Mutations in a minibinder against ribosomal protein bS20

The target is small ribosomal subunit protein bS20, from Bacteria candidate phyla.

Target sequence: MARTKSAKKRARQNEERRERNRSVKSRTKNAIRKIRELINAKKVEEAKKLLPEVISLIDKASSKGVWHKNKSAREKSRLMRSLQG

Starting binder sequence: MEGRKKKSFEEIEKELEELEKALGNPLNVMLIYLKTLVNKIKKGEAANGPSYYRNIFEVLAPFIYKKLPKEKAEKIVDVFKDILVLL

This is the structural model for those sequences.
Amino acid sequence: MARTKSAKKRARQNEERRERNRSVKSRTKNAIRKIRELINAKKVEEAKKLLPEVISLIDKASSKGVWHKNKSAREKSRLMRSLQG
Amino acid sequence: MEGRKKKSFEEIEKELEELEKALGNPLNVMLIYLKTLVNKIKKGEAANGPSYYRNIFEVLAPFIYKKLPKEKAEKIVDVFKDILVLL
């Protein structure tokens, strides 16, 4: 009985963790999409102003294990190359 | 980062001001990135370990040298290396 409560607690915590990770992943993807839309609309100066927030989200996605570190580094590099004038 | 002295945040921020003048554009993407990274380190908010940021440097360094005059590229790389020592 006490064993079952501990197992239920762990299961709930695991599901909450997965949900937070999905939210970080979705927020990061949406932020990248937004900055790319600005680049495509030739609003490069506006895109550059979002860059600190987008970098922070990519770094967070990597630190939470949502993205592999190599993927995160490549995404940051790709964005920075797209914005380099 | 071998052999580099660890600099104070004040020294690094001075280097970023000089870099901004040398680049002539406060919205230069490398300047934005370096300023963001210094601010995160200063606040204890750098999200990843040192190897992550070194990997980013290794990916970006060839691009910096390809896209910019050698003098400007060297200044960016030099400041980047000084920041990496803080990690």
């Amino acid at each position: 009985m006490a064993r079952t409560k501990s197992a239920k607690k762990r299961a709930r915590q695991n599901e909450e963790r997965r949900e937070r990770n999905r939210s970080v992943k979705s927020r990061t993807k949406n932020a990248i999409r937004k900055i790319r839309e600005l680049i495509n609309a030739k609003k490069v100066e506006e895109a550059k102003k979002l860059l600190p927030e987008v970098i922070s989200l990519i770094d967070k996605a990597s630190s939470k294990g949502v993205w592999h570190k190599n993927k995160s580094a490549r995404e940051k590099s790709r964005l920075m190359r797209s914005l380099q004038g | 980062m071998e052999g580099r002295k660890k600099k104070s945040f004040e020294e690094i921020e001075k280097e970023l001001e000089e870099l901004e003048k040398a680049l002539g554009n406060p919205l230069n993407v490398m300047l934005i990135y370096l300023k963001t990274l210094v601010n995160k380190i200063k606040k204890g908010e750098a999200a990843n370990g040192p190897s992550y940021y070194r990997n980013i440097f290794e990916v970006l360094a060839p691009f910096i040298y390809k896209k910019l005059p050698k003098e400007k590229a060297e200044k960016i790389v030099d400041v980047f290396k000084d920041i990496l020592v803080l990690l």

All structures and effects on binding described here are predicted by computation, and none has been measured.

1. Binder residue L68 sits in a loop and only grazes the target's Q84. What does L68->Y do? The modelled interface improves, and this variant becomes the current lead. Y68 forms a hydrogen bond with Q84. The likely advantage is that tyrosine reaches farther than leucine and ends in a hydroxyl, which can pair with a glutamine amide.

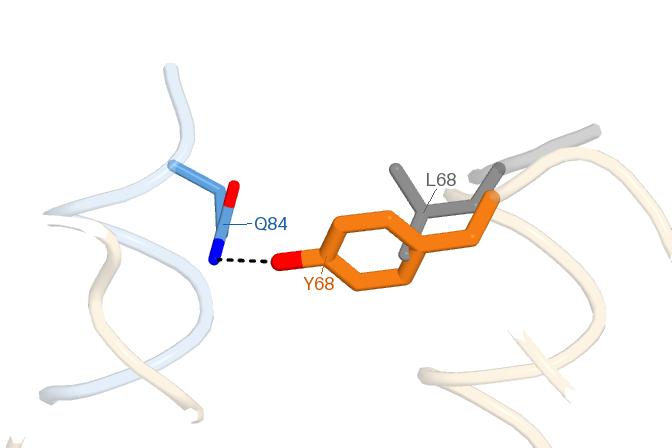
Binder mutation L68->Y is shown with target Q84, with the old side chain in gray, the new one in orange and the target residue in blue. These views use one predicted model apiece and draw its polar contacts as dashes; the text counts only contacts that most of the models share.

2. In the binder's second helix, Y33 lies against target I55, K76 and M80. How does the design fare with Y33->D? Predicted affinity decreases sharply, and the mutation is dropped. The variant has no reliable bound pose from which to read contacts. Although aspartate might seem a good partner for K76, it is short and charged, and probably cannot replace an aromatic ring on the nonpolar surface of I55 and M80.

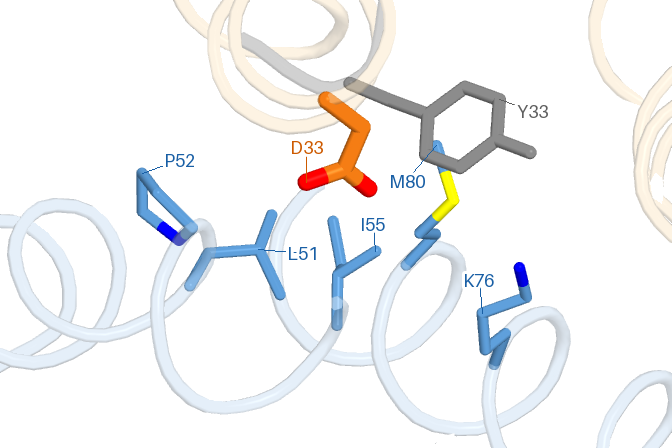
Binder mutation Y33->D is laid onto the earlier design's pose, with target L51, P52, I55, K76 and M80.

3. On the same binder helix, I32 touches target K48, L51 and P52. What follows from I32->V? The modelled interaction gets weaker, so the current lead keeps isoleucine. V32 still meets L51 and P52 but no longer reaches K48. Valine has the same branching with one carbon fewer, which suggests that isoleucine's reach helps it cover this patch.

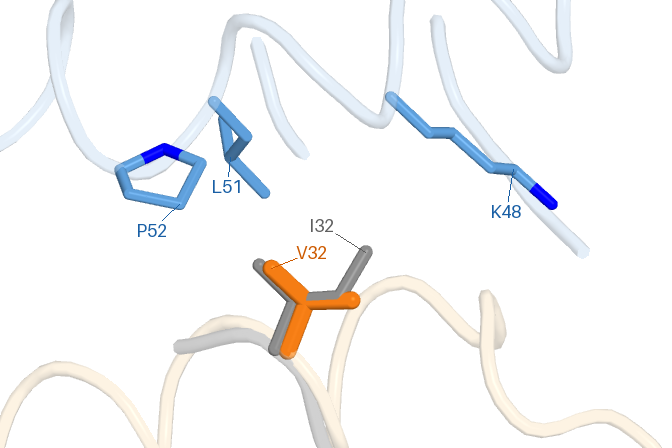
Binder mutation I32->V appears beside target K48, L51 and P52.

4. V59, in the binder's third helix, makes only glancing contact with target A73 and S77. What is the effect of V59->G? It is computed to be unfavorable and is not kept. G59 has just a faint contact with target R81. So small a change in contacts explains little, but glycine is a poor helix former and may loosen a helix that presents other residues to the target.

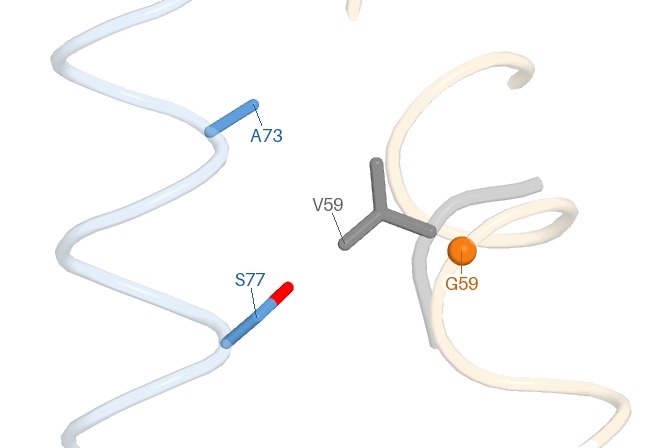
Target A73 and S77 are drawn with binder mutation V59->G.

5. The binder's V29, in the second helix, nestles against target M80, L83 and Q84. How does V29->A turn out? The modelled interface deteriorates severely, and valine stays. The alanine variant cannot be placed on the target with confidence. Removing two methyl groups plausibly leaves a gap against M80 and L83, where close nonpolar packing may help anchor the binder.

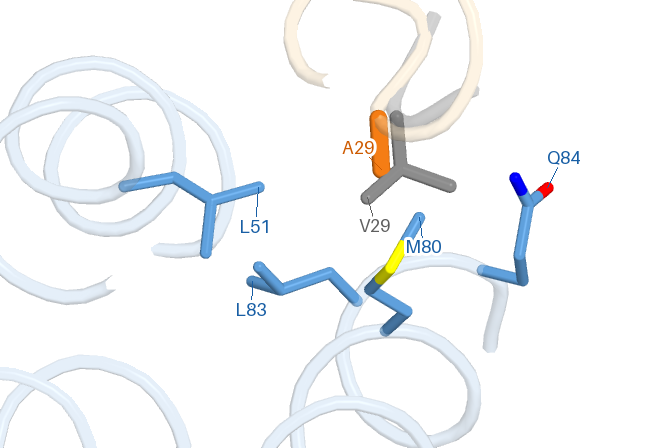
Binder mutation V29->A is overlaid on the earlier design's pose, with target L51, M80, L83 and Q84.

6. Y52, in the binder's third helix, hydrogen-bonds to target D59 and rests against D59, S62, K69 and S72. What happens with Y52->N? The mutation is predicted to be very harmful and is discarded. No dependable model of the complex emerges. Asparagine can form hydrogen bonds too, but it presumably lacks both the length to reach D59 and the broad ring that spans the surrounding residues.

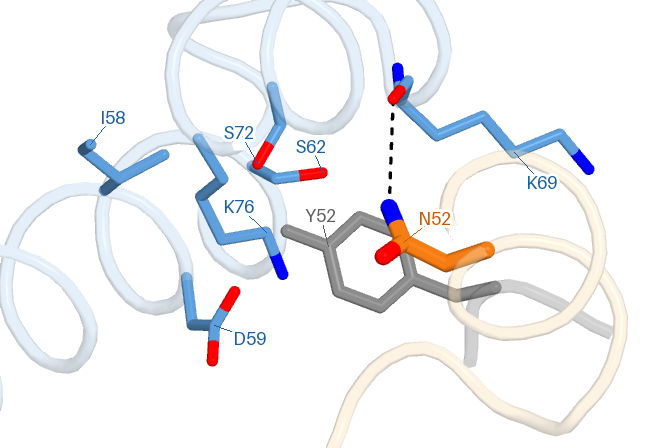
Binder mutation Y52->N is shown among target I58, D59, S62, K69, S72 and K76.

7. The backbone of binder loop residue A47 forms a hydrogen bond with target S63. Does A47->Q change anything? Predicted affinity stays about the same, and the current lead stands. Q47 has no lasting contact with the target. Elsewhere, binder K40 trades a hydrogen bond to target S56 for a salt bridge with target D59, and binder N55 gains a hydrogen bond to target N70. These gains and losses may roughly cancel.

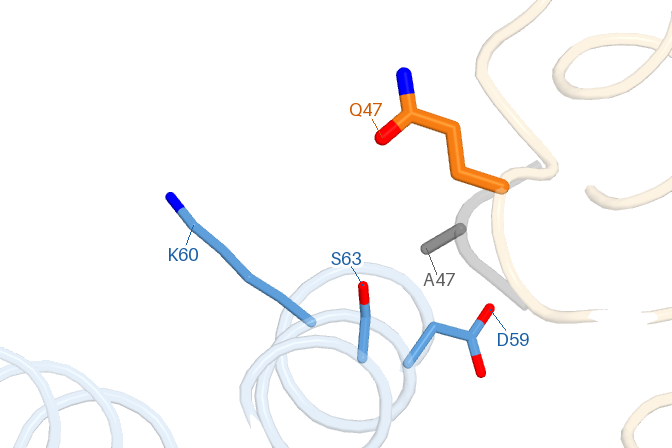
Binder mutation A47->Q appears with target D59, K60 and S63.

8. K66, in the binder's third helix, has no persistent partner on the target. What does the charge reversal K66->E bring? The modelled interaction gets stronger, and E66 joins Y68 in the current lead. The glutamate forms a salt bridge with target R81. Binder V59 also settles against target A73 and binder F63 against target M80, while binder N48 loses a hydrogen bond to the backbone of target D59. Offering the arginine an opposite charge is the likeliest source of the gain.

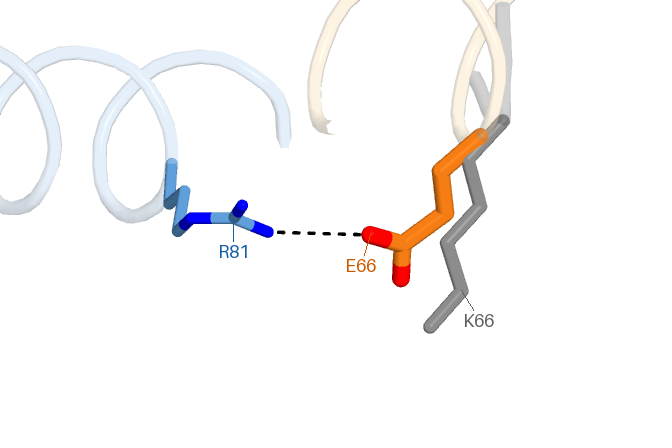
Target R81 is drawn beside binder mutation K66->E.

9. Binder I32 still lies across target K48, L51 and P52. How does its isomer perform in I32->L? Predicted affinity decreases, so isoleucine remains. L32 keeps only the contact with K48, the very one that valine loses in round 3. Together the two rounds suggest that covering the whole patch takes both the length and the branching pattern of isoleucine.

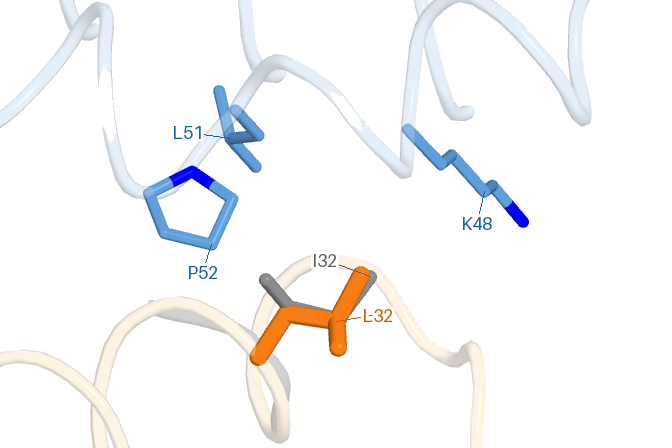
Binder mutation I32->L is shown with target K48, L51 and P52.

10. N28, in a binder loop, just brushes target Q84. What comes of N28->D? It is computed to be favorable and is carried forward. D28 touches Q84 as lightly as before, and binder L60 loses its contact with target M80, so the contacts do not explain the gain. One possibility is a general attraction between the added negative charge and a target rich in lysine and arginine.

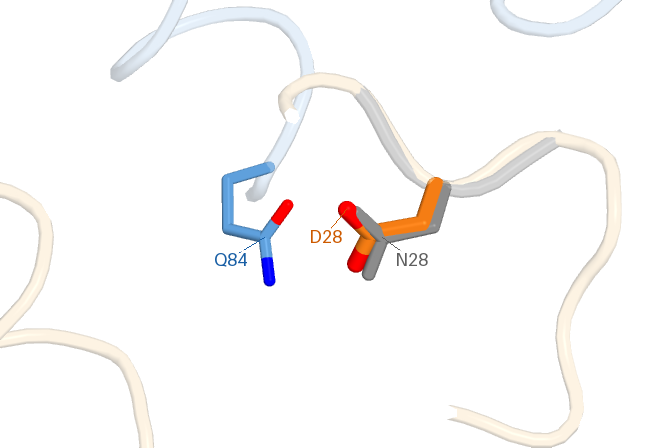
Binder mutation N28->D appears beside target Q84.

11. The neighboring binder loop residue, L27, leans on target E45 and hydrogen-bonds through its backbone to target K48. How does L27->V compare? The mutation is predicted to be harmless but brings no clear benefit, and leucine is retained. V27 keeps the backbone hydrogen bond and now rests against K48 in place of E45. A bond made by the main chain probably depends little on which of these side chains is present.

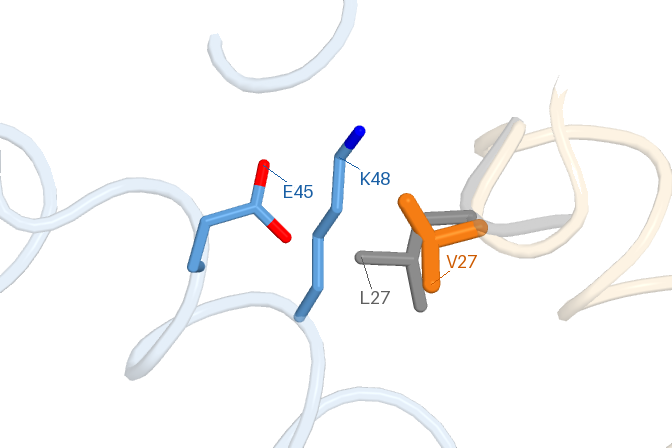
Target E45 and K48 accompany binder mutation L27->V.

12. Binder N48 lies in a loop and touches target S63. What is the result of N48->P? The modelled interaction gets much weaker, and the mutation is set aside. P48 contacts target S62 and S63, binder M30 meets target M80, and binder Y53 gains packing and a hydrogen bond with target D59. However, binder I32 loses target K48, and binder K40 loses its hydrogen bond to target S56. Such scattered changes suggest that proline's rigid backbone reshapes the loop and shifts how the binder sits, at a cost the new contacts do not repay.

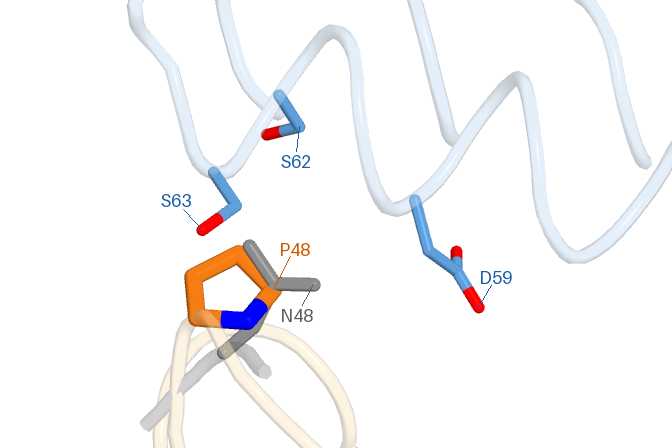
Binder mutation N48->P is shown with target D59, S62 and S63.

13. F63, in the binder's third helix, presses against target M80, R81 and Q84. What does adding a hydroxyl through F63->Y do? The modelled interface deteriorates, so phenylalanine stays. Y63 keeps those neighbors and adds hydrogen bonds to Q84 and the backbone of M80, while binder V29 loses contact with Q84. The hydroxyl may disturb other contacts around Q84, leaving no net benefit from its own bonds.

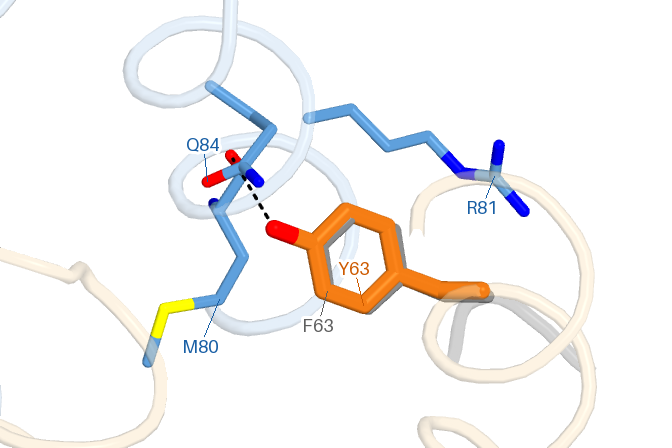
Binder mutation F63->Y appears with target M80, R81 and Q84.

14. On the same binder helix, I56 sits against target A73 and K76. How does the design respond to I56->D? Predicted affinity increases, and D56 enters the current lead. It forms a salt bridge with K76, despite lying near the like charge of target D59. Binder Y52 gains a hydrogen bond to K76 as binder Y33 gives up its bond and packing there. Binder V29 also reaches target L51, and binder N55 hydrogen-bonds to the backbone of target K69. A small polar side chain able to engage K76 seems to suit this spot better than a hydrocarbon.

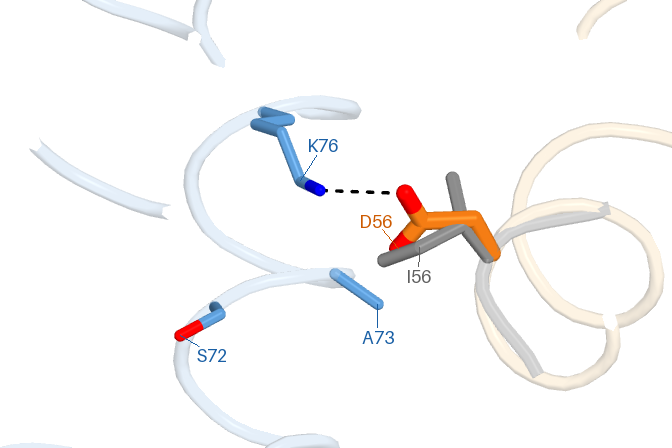
Target S72, A73 and K76 are drawn with binder mutation I56->D.

15. In the current lead, binder loop residue A47 only skims target D59, K60 and S63. What happens with A47->L? The modelled interaction is essentially unchanged, and alanine is kept. L47 finds no steady partner, although binder K40 gains a salt bridge with D59. As with glutamine in round 7, the larger side chain appears to have little to hold on to.

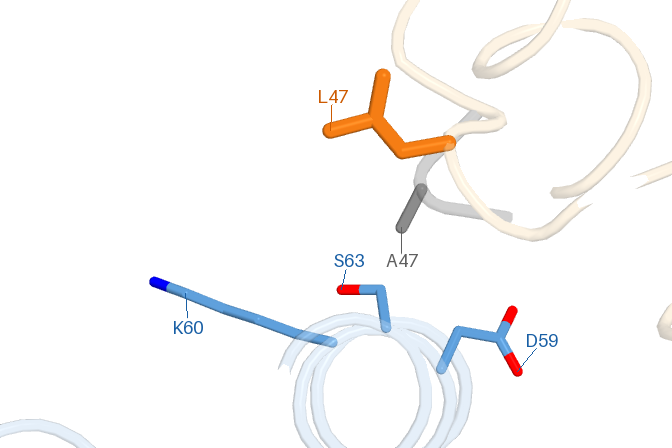
Binder mutation A47->L is shown beside target D59, K60 and S63.

16. S51, in the binder's third helix, lightly touches target K69. What is the effect of S51->E? It is computed to be about neutral and is not adopted. E51 makes no stable contact with the target, while binder A47 comes to rest against target D59. A nearby lysine does not guarantee a salt bridge, perhaps because both long side chains remain mobile in water.

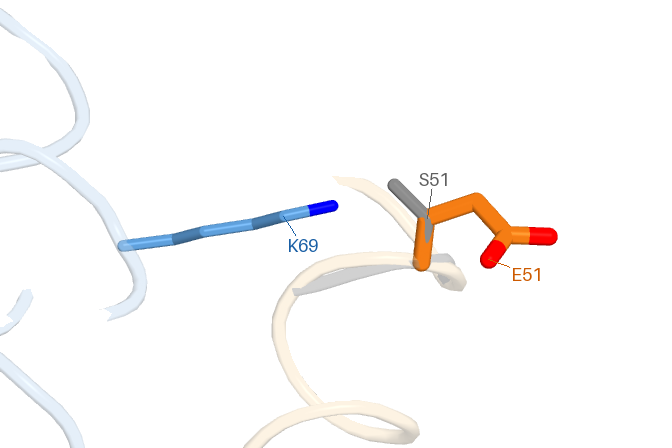
Target K69 appears with binder mutation S51->E.

17. Binder F63 still contacts target M80, R81 and Q84, and the current lead now carries D56. How does F63->Y fare in this setting? Predicted affinity holds roughly level, and phenylalanine again stays. Y63 keeps the packing and hydrogen-bonds to Q84, but binder Y68 loses its own bond to Q84 and binder V29 loses contact with it. The new bond may simply displace existing interactions. Comparison with round 13 suggests that the cost of a mutation can depend on the rest of the sequence.

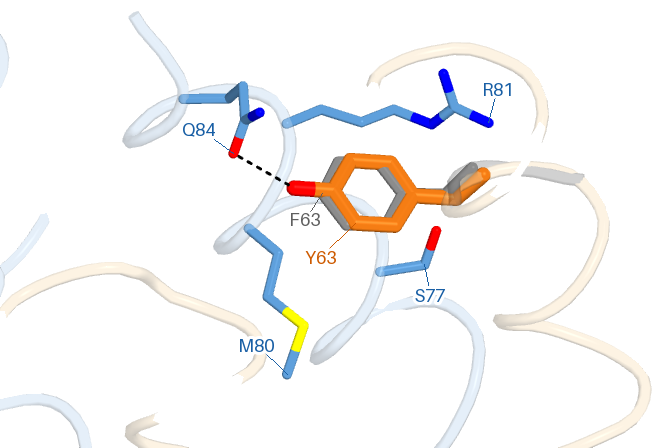
Binder mutation F63->Y is shown with target S77, M80, R81 and Q84.

18. Binder D56 forms a salt bridge with target K76 and lies close to target D59. What follows from D56->S? The modelled interface is about as good as before, and the current lead keeps aspartate. S56 hydrogen-bonds to K76, and binder Y33 regains its bond and packing there. The hydrogen bonds from binder Y52 to K76 and from binder N55 to the backbone of target K69 disappear. Since serine does about as well, the gain in round 14 probably owes more to a small polar partner for K76 than to charge itself.

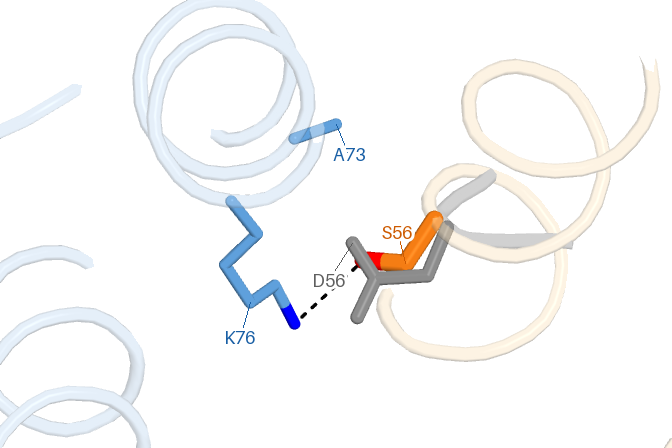
Target A73 and K76 are drawn beside binder mutation D56->S.

19. Binder V29 now fits among target L51, M80, L83 and Q84. What does V29->M do? The mutation is predicted to be harmful, and valine remains. M29 keeps M80, L83 and Q84 but loses L51, and binder L60 loses its contact with M80. Taken with alanine in round 5, this points to a site sized for valine, which a long, flexible side chain fills less neatly.

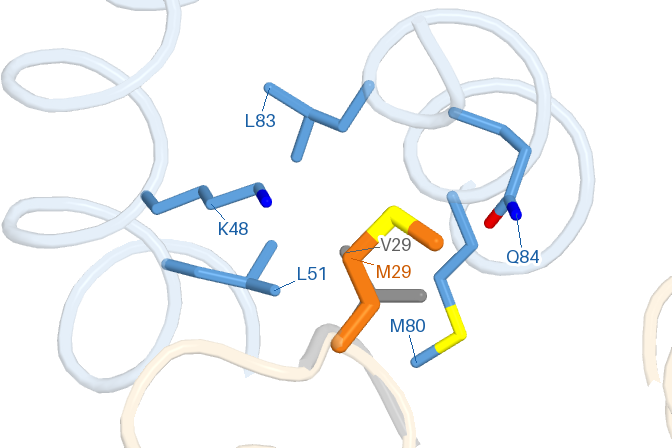
Binder mutation V29->M appears among target K48, L51, M80, L83 and Q84.

The best design overall is the one from round 14, which carries N28->D + I56->D + K66->E + L68->Y. Its modelled interaction is far stronger than that of the starting binder, and its interface is predicted with confidence.

Final binder sequence: MEGRKKKSFEEIEKELEELEKALGNPLDVMLIYLKTLVNKIKKGEAANGPSYYRNDFEVLAPFIYEKYPKEKAEKIVDVFKDILVLL

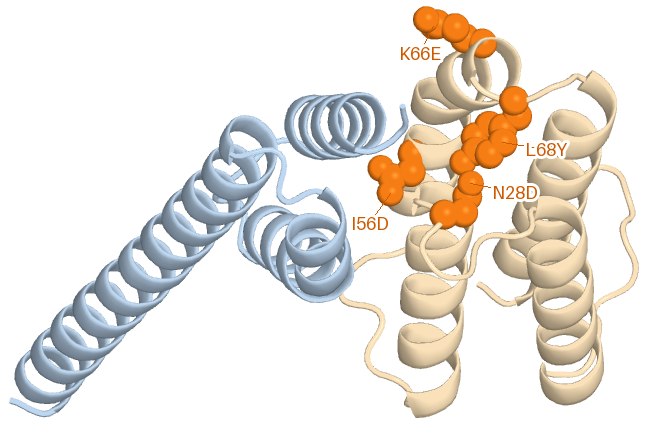
The whole final complex is shown with the target in pale blue, the binder in pale orange and the side chains that differ from the start as orange spheres.

Against this target, the predictions favor closely fitted hydrophobic side chains on the binder's second helix. Valine at position 29 suits target L51, M80 and L83, isoleucine at 32 spans target K48, L51 and P52, and tyrosine at 33 covers target I55 and M80. On the third helix, they favor tyrosine at 52, whose ring packs broadly while its hydroxyl bonds to target D59 and K76. Phenylalanine serves at binder position 63, where an added hydroxyl brings no predicted benefit.

Around this core, the predictions favor polar groups with a partner in reach: aspartate or serine at binder position 56 for target K76, glutamate at 66 for target R81, and tyrosine at 68 for target Q84. Aspartate is also preferred at binder position 28, with no clear contact to account for it. Binder positions 27, 47 and 51 tolerate the replacements tried but gain nothing from them.

The binder changes that the predictions most disfavor are swapping Y33 or Y52 for a short polar residue, shrinking V29 to alanine and putting proline at 48. They also weigh against methionine at 29, valine or leucine at 32, and glycine within the helix at 59.